# Mutating a minibinder against an N-acetyltransferase domain-containing protein

The target was an N-acetyltransferase domain-containing protein.

Target sequence: MQRQVMIKQLSSVEDNIEELTDLLVDVVNDGASIGFLPPLTKEESRAYWDGVIQEDVRCLVIIENERVAGTVQLHVCMKKNGLHRAEIAKLMIHPSARRRGYGRKLLDAAETCAREDKRTLIVLDTRDGDPSNLLYQSHGYLFAGQIPYYARSETGELDATNYYYKLLK

Starting minibinder sequence: HLSAEEIELLKEAIEIYDDLMELYEDLEYFLKRHSDPNSPRYKQFIKRFYRDRENIFERAKELIEKINAL

This is the structural model for those sequences.
């Protein structure tokens, strides 16, 4: 009846690797524009996750009833003149878990993570027309610009990307 | 005055309504930018829209069953 939901930061993918592998496969094959094209194999997905935890990456997962329902990454800038900046990347919710507010919860957690790491500027980009545009806007992100022909979609077309930013208090 | 159980059911109803409104806002946003119904991107979006709407309707059906069990 009640969903038990928690968000945690991963120091390693080992305990969640099977569910993370399936998550990426399922969202890419559902048409997500996150740097992969369908079909994505489980071997390719696992190889990605095996390399994701690095010094400049904070990987957060949202767990519903002890199963991974979504994830987001915060990439912190390591350049001396950009130590105040971070990027949100790879926000994804499993298709079966969409429309439960999990994207908003993951954004809140990523912003908290950024504040703890002394980051005051978050940047990101997302495919024009996707629901994520309204999600970011409703979460206080400001439109910075569009680049046409940015990424190939699963349907073969070249899609525009929209850049957003948010200044954290 | 409402019981704690009734308050929780009301909060769930508000969440379902909000999610449905967001789904239609997403549709409106998409259609302003991608209006060709023959394009593969449009067809895929519409397919996902109806899937998501059905999921929300199932949550509403479950909520009605909880209310009827009071």
């Amino acid at each position: 009846m009640q969903r038990q939901v928690m968000i945690k930061q991963l120091s390693s993918v080992e305990d969640n690797i099977e569910e993370l592998t399936d998550l990426l496969v399922d969202v890419v094959n559902d048409g997500a524009s996150i740097g992969f094209l369908p079909p994505l194999t489980k071997e390719e997905s696992r190889a990605y996750w095996d390399g994701v935890i690095q010094e400049d990456v904070r990987c957060l997962v949202i767990i519903e009833n002890e199963r991974v329902a979504g994830t987001v990454q915060l990439h912190v800038c390591m350049k001396k003149n950009g130590l105040h900046r971070a990027e949100i990347a790879k926000l994804m919710i499993h298709p079966s878990a969409r429309r439960r507010g999990y994207g908003r919860k993951l954004l809140d957690a990523a912003e908290t993570c950024a504040r703890e790491d002394k980051r005051t500027l978050i940047v990101l980009d997302t495919r024009d027309g996707d629901p994520s545009n309204l999600l970011y806007q409703s979460h206080g992100y400001l439109f910075a610009g569009q680049i046409p022909y940015y990424a190939r979609s699963e349907t073969g077309e070249l899609d525009a990307t929209n850049y957003y930013y948010k200044l954290l208090k | 005055h409402l019981s704690a159980e009734e308050i929780e059911l009301l909060k769930e109803a508000i969440e379902i309504y909000d999610d449905l409104m967001e789904l239609y806002e997403d549709l409106e946003y998409f259609l302003k930018r991608h209006s060709d119904p023959n394009s593969p991107r449009y067809k895929q979006f519409i397919k996902r829209f109806y899937r998501d709407r059905e999921n929300i309707f199932e949550r509403a059906k479950e909520l009605i069953e909880k209310i009827n069990a009071l």

All structures and binding effects described here were predicted by computation, and none was measured.

## Q44W

Q44W left predicted affinity essentially unchanged. In helix 2 of the binder, Gln44 had hydrogen-bonded to target Glu154. The tryptophan instead bonded to the backbone of target Asp30 and rested against Gly31. Elsewhere, binder Asp52 gained a salt bridge to target Arg98, and binder Asn55 a hydrogen bond to the backbone of target Pro95. These new contacts brought no net benefit, so the starting design remained the template for the next mutant.

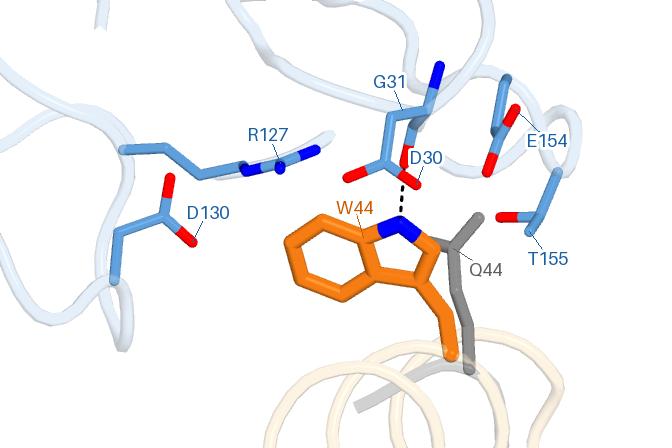
Q44W, with the old side chain in gray, the new one in orange, and target residues including Asp30, Gly31 and Glu154 in blue. Throughout, dashed lines are the polar contacts of just the one model drawn; the text counts only contacts that most of the models share.

## E54K

The charge reversal E54K was expected to have little effect on affinity. Neither glutamate nor lysine at this helix 2 position made a lasting contact with the target, which probably explains the indifference. The mutation was not kept.

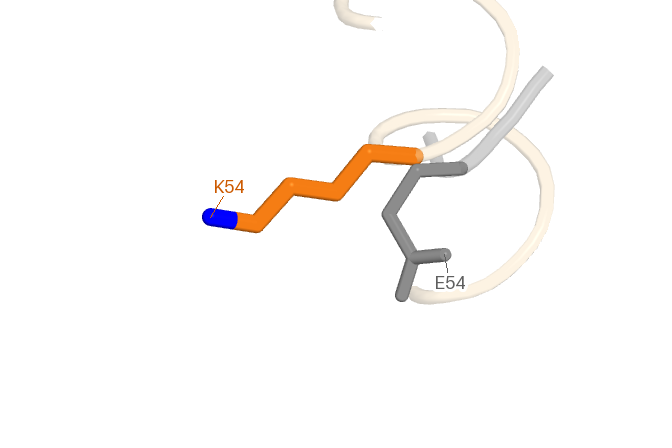
E54K, with no target residue close enough to be drawn.

## E8N

With E8N, predicted affinity held steady. Binder Glu8, early in helix 1, had formed a hydrogen bond with target Gln2, whereas the shorter asparagine found no regular partner. That bond apparently contributed little, as is common when water can satisfy both groups instead. The template kept Glu8.

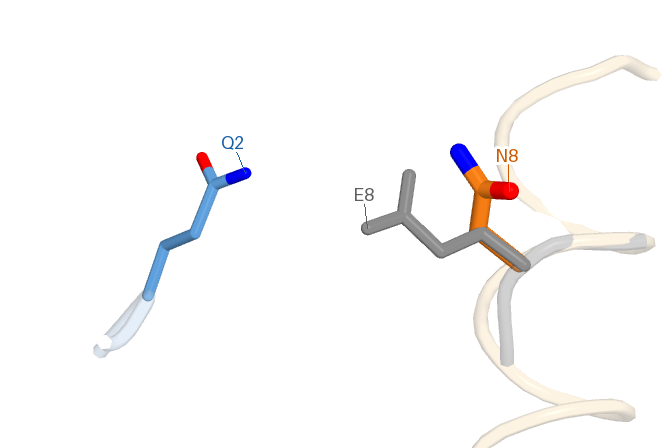
E8N beside target Gln2.

## R41Q

Predicted affinity fell with R41Q. From helix 2, binder Arg41 had formed salt bridges with target Asp130 and Asp159 and a hydrogen bond to the backbone of Asp128. It also lay against target Arg127, despite their like charges.

The mutant could not be placed reliably on the target and was dropped. A shorter, neutral side chain presumably lost more in attraction to the aspartates than it gained by easing repulsion.

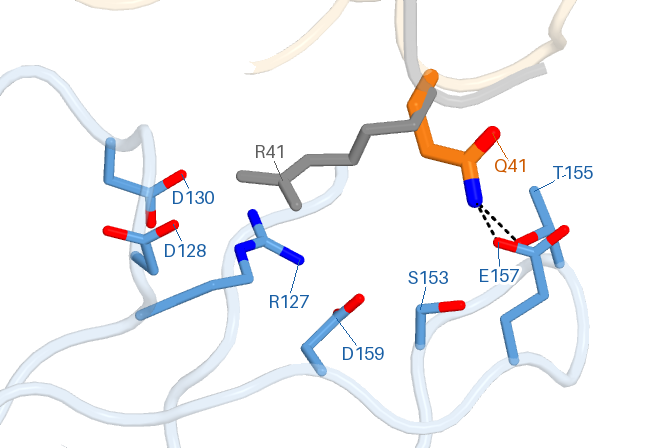
R41Q among target residues including Arg127, Asp128, Asp130 and Asp159.

## R33M

R33M was expected to enhance affinity, and this mutant became the template. Binder Arg33, in helix 1, had formed a salt bridge with target Asp128, while methionine lay against target Gly129. Glycine leaves its backbone accessible, which may suit a flexible, nonpolar neighbor.

Other contacts shifted too. Binder Glu22 gained a salt bridge to target Arg99, and binder Tyr29 settled against target Asp130 and Pro131. Binder Phe30 left target Gly129, and binder Arg41 lost its bonds to target Asp128 and Asp130. The benefit may therefore have come from this wider adjustment as well as from the methionine's own contact.

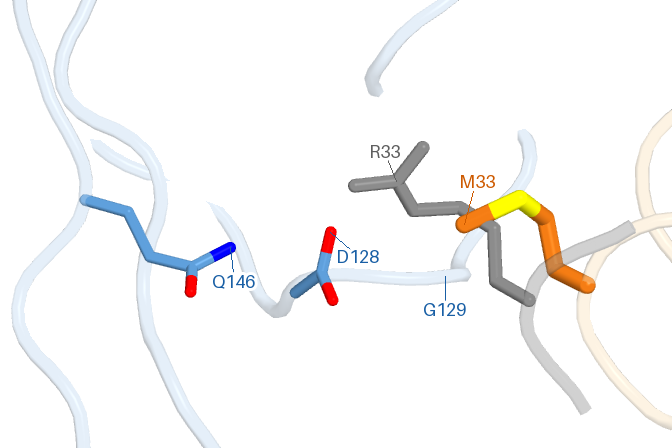
R33M with target Asp128, Gly129 and Gln146.

## D52E

D52E lowered predicted affinity. Binder Asp52, in helix 2, had formed salt bridges with target Arg98 and Arg99, and glutamate preserved both while lying more closely against Arg98. Binder Asn55 also gained a hydrogen bond to the backbone of target Ser96, and binder Arg59 was no longer near the like charge of target Arg100. These seemingly favorable changes do not explain the decline. The template retained Asp52.

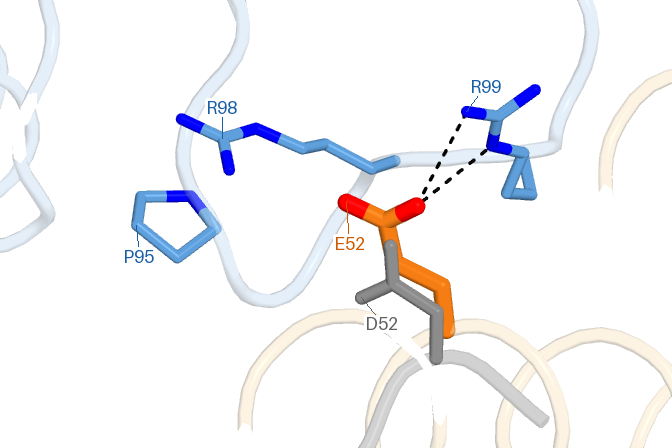
D52E with target Pro95, Arg98 and Arg99.

## H34N/E54A

Predicted affinity rose for H34N/E54A, and both mutations entered the template. In the loop between the binder's helices, His34 had rested against target Gly129. Asparagine hydrogen-bonded to that residue's backbone, an interaction well suited to its small amide group. Binder Phe30 also gained contact with target Pro131.

Binder position 54 made no lasting target contact as either glutamate or alanine. The new hydrogen bond is a plausible explanation, but neither mutation was tested alone, so the gain belongs to the pair.

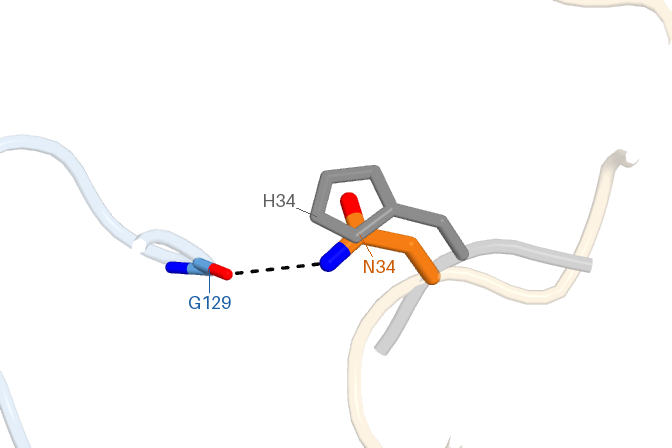
H34N beside target Gly129.

## D26F/D52E

The double mutation D26F/D52E was expected to reduce affinity sharply. In helix 1, binder Asp26 had paired with target Arg99 and touched Pro131, while binder Asp52 engaged target Arg98 and Arg99 from helix 2. The mutant had no dependable modelled position and was discarded.

Phenylalanine removed a negative charge beside target Arg99 and added bulk, either of which could have hurt. However, D52E had already been unfavorable alone, so this mutant could not assign the loss to D26F.

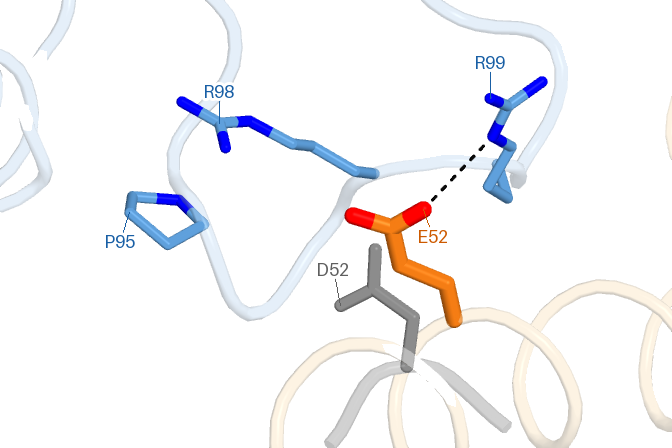
The D52E mutation of D26F/D52E, with target Pro95, Arg98 and Arg99.

## E22D

E22D caused a large fall in predicted affinity and was rejected. From helix 1, binder Glu22 had bridged to both Arg99 and Arg104 of the target. Aspartate kept only the Arg104 bridge, and binder Ile56 also lost contact with target Arg99. The charge was the same but the side chain was one methylene shorter, suggesting that this position needed enough reach to serve both arginines.

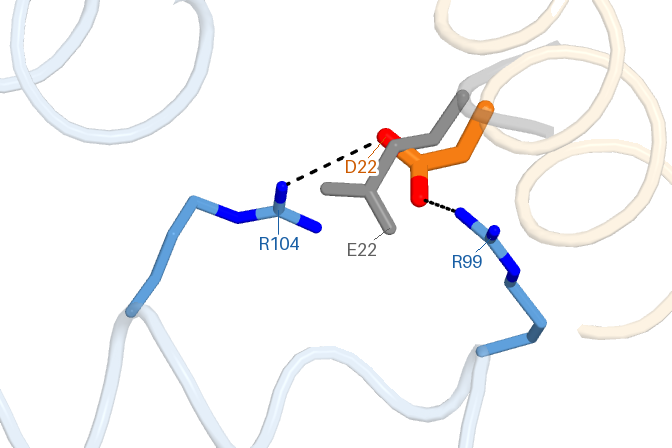
E22D with target Arg99 and Arg104.

## R59W

Predicted affinity fell steeply with R59W. Binder Arg59, in helix 2, had donated a hydrogen bond to the backbone of target Arg99 while sitting near the positive charges of target Arg3 and Arg100. Tryptophan removed the like charge, yet no convincing arrangement of the complex emerged. The rigid ring may have fitted poorly or failed to replace the backbone bond. The template kept Arg59.

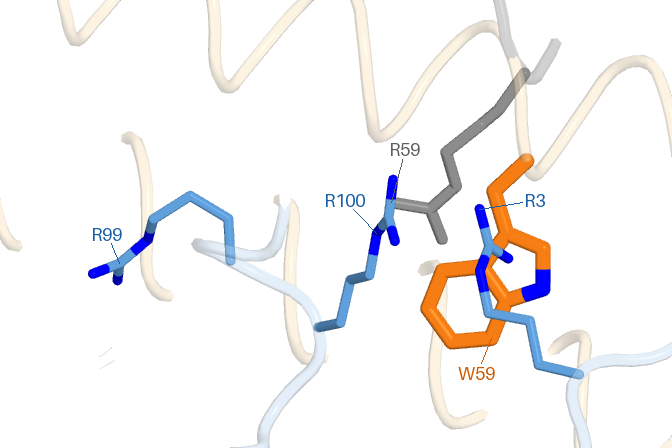
R59W with target Arg3, Arg99 and Arg100.

## Y29V

Y29V was expected to reduce affinity greatly. Binder Tyr29 had extended from helix 1 across target Asp130, Pro131 and Asn133. The mutant's placement was too uncertain to assign contacts, but a small, branched valine probably could not cover the same surface. Valine is also a relatively poor helix former. Tyrosine stayed in the template.

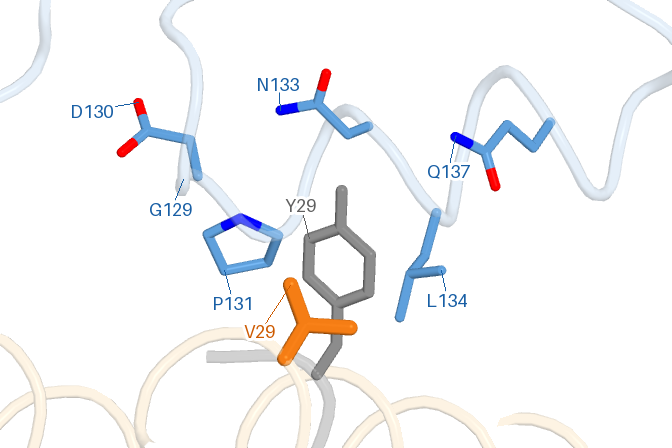
Y29V near target residues including Asp130, Pro131, Asn133 and Leu134.

## D26M

For D26M, predicted affinity fell far below that of the template. Binder Asp26 had combined a salt bridge to target Arg99 with contact against Pro131. Methionine could in principle lie against proline, but it offered no charge for the arginine. The mutant could not be positioned with confidence and was set aside, consistent with a need for a short acidic residue here.

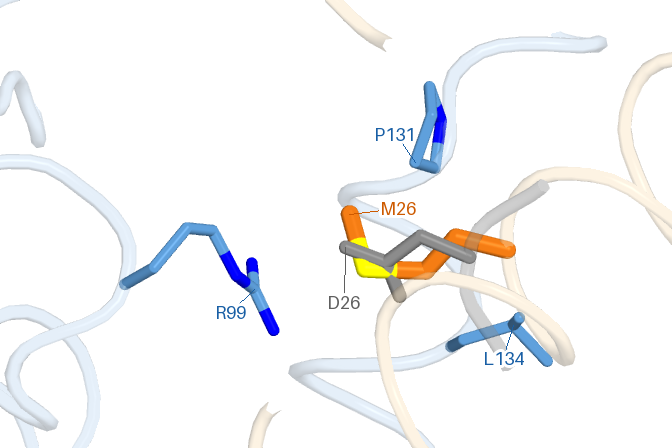
D26M with target Arg99, Pro131 and Leu134.

## D19G

D19G raised predicted affinity and was carried into the template. Binder Asp19, in helix 1, had lain against target Arg99 without forming a salt bridge, whereas glycine only grazed it. Binder Glu15 gained a salt bridge to target Arg3, while binder Asp52 lost its bridge to target Arg98.

Glycine usually destabilizes a helix, so any such cost was apparently outweighed. Removing the side chain may have left more room around target Arg99 and let the neighboring part of helix 1 settle more favorably.

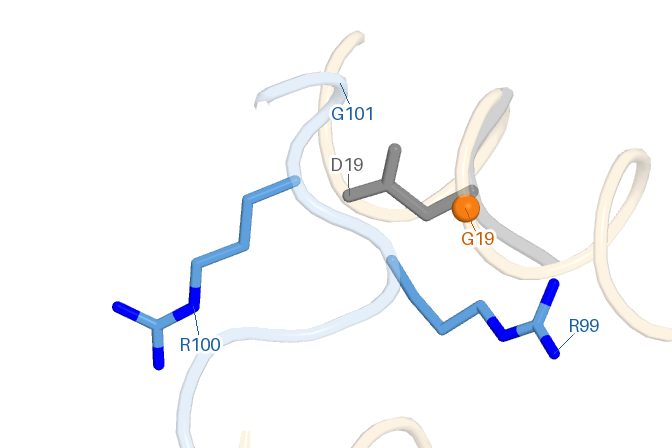
D19G with target Arg99, Arg100 and Gly101.

## L23E/Y29H

L23E/Y29H brought a steep fall in predicted affinity. In helix 1, binder Leu23 had contacted target Arg99, and binder Tyr29 had covered target Asp130, Pro131, Asn133 and Leu134. No trustworthy model of the mutant complex was obtained, and neither mutation was kept.

Glutamate may have crowded the binder's acids already around target Arg99, while histidine offered a smaller, more polar ring than tyrosine. Their separate effects could not be resolved.

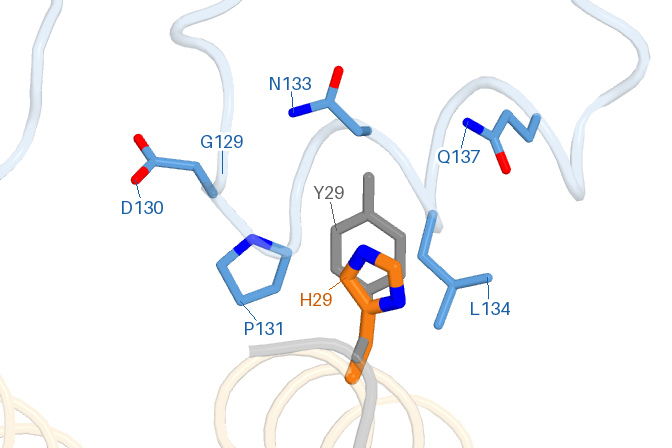
Y29H, with the mutant laid onto the template's pose, near target residues including Asp130, Pro131, Asn133 and Leu134.

## D26Y

D26Y was expected to reduce affinity severely and was not adopted. Tyrosine lay against target Asp130 and Pro131 but gave up the aspartate's salt bridge to Arg99. Binder Tyr29 lost those same two packing partners and shifted to target Gly129, and binder Leu23 parted from target Arg99.

New salt bridges, from binder Arg41 to target Glu157 and from binder Arg48 to target Glu154, did not compensate. Every replacement tried at binder position 26 was larger and uncharged, so lost charge and added bulk both remained possible causes.

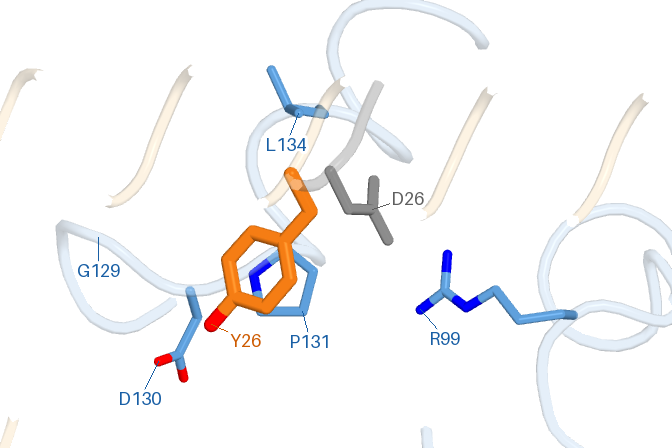
D26Y near target residues including Arg99, Asp130 and Pro131.

## G19M

Predicted affinity fell sharply with G19M, so the template retained glycine. Methionine restored fuller contact with target Arg99, but binder Leu23 lost its own contact with that arginine, and binder Glu8 lost its bond to target Gln2. Binder Arg41 exchanged its bridge to target Asp159 for bonds to Asp130 and the Asp128 backbone.

Glycine had now outperformed both aspartate and methionine, suggesting that free space at this position was worth more than another contact.

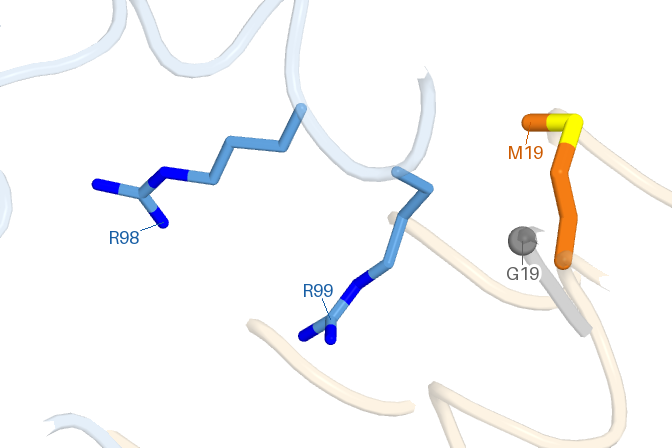
G19M with target Arg98 and Arg99.

## F30Q

F30Q lowered predicted affinity by a wide margin and was rejected. Like the phenylalanine it replaced in helix 1, glutamine touched target Pro131, and it added a hydrogen bond to the backbone of target Gly129. However, binder Asn34 lost its bond to that backbone, and binder Tyr29 lost contact with target Asp130 and Pro131. The new amide may have competed with Asn34 while giving Tyr29 less support than the aromatic ring had.

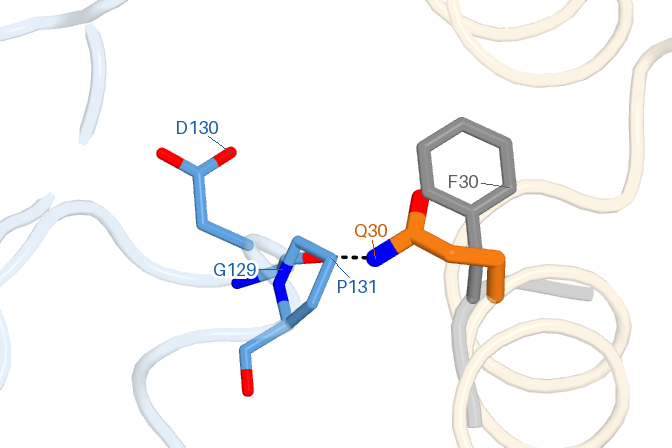
F30Q with target Gly129, Asp130 and Pro131.

## The final design: D19G/R33M/H34N/E54A

The best design carried D19G/R33M/H34N/E54A. Its predicted affinity was far higher than that of the starting design, and its interface was modelled with confidence.

Final sequence: HLSAEEIELLKEAIEIYDGLMELYEDLEYFLKMNSDPNSPRYKQFIKRFYRDRANIFERAKELIEKINAL

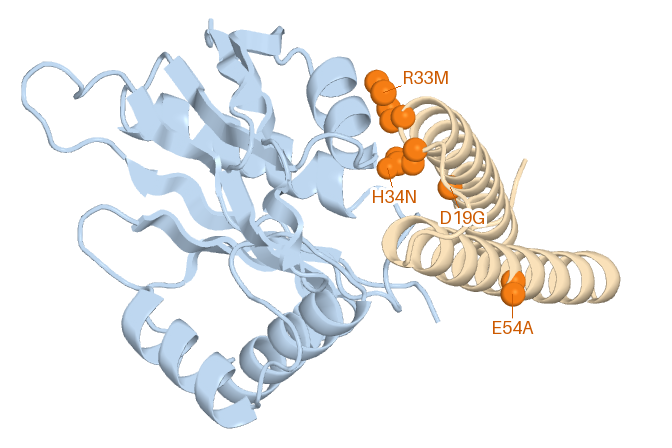
The final complex, with the target in pale blue, the binder in pale orange, and the side chains that differ from the start as orange spheres.

## What this target wants from a binder

The predictions favored precisely placed acids around target Arg99. On the binder, these were Glu22, long enough to reach target Arg104 as well, and the shorter Asp26 and Asp52. Binder Leu23 and Ile56 supplied nonpolar contact with Arg99. Nearby, glycine was the best residue tried at binder position 19, and arginine was much preferred to tryptophan at 59.

Along target Gly129 to Leu134, the predictions favored the binder's aromatic Tyr29 and Phe30 against target Pro131, with flexible, nonpolar Met33 beside target Gly129. Binder Asn34 added a backbone hydrogen bond there, although its benefit was seen only together with E54A. Binder position 41, facing target Asp159, favored arginine over glutamine, while the mutations tried singly at 8, 44 and 54 made little difference.

The predictions argued against changing the length of the binder's acids at 22 and 52, placing bulky uncharged residues at 19 or 26, and replacing the rings at 29 and 30 with smaller or more polar groups. Added contacts tended to lower predicted affinity when they displaced existing ones around target Arg99 and Pro131.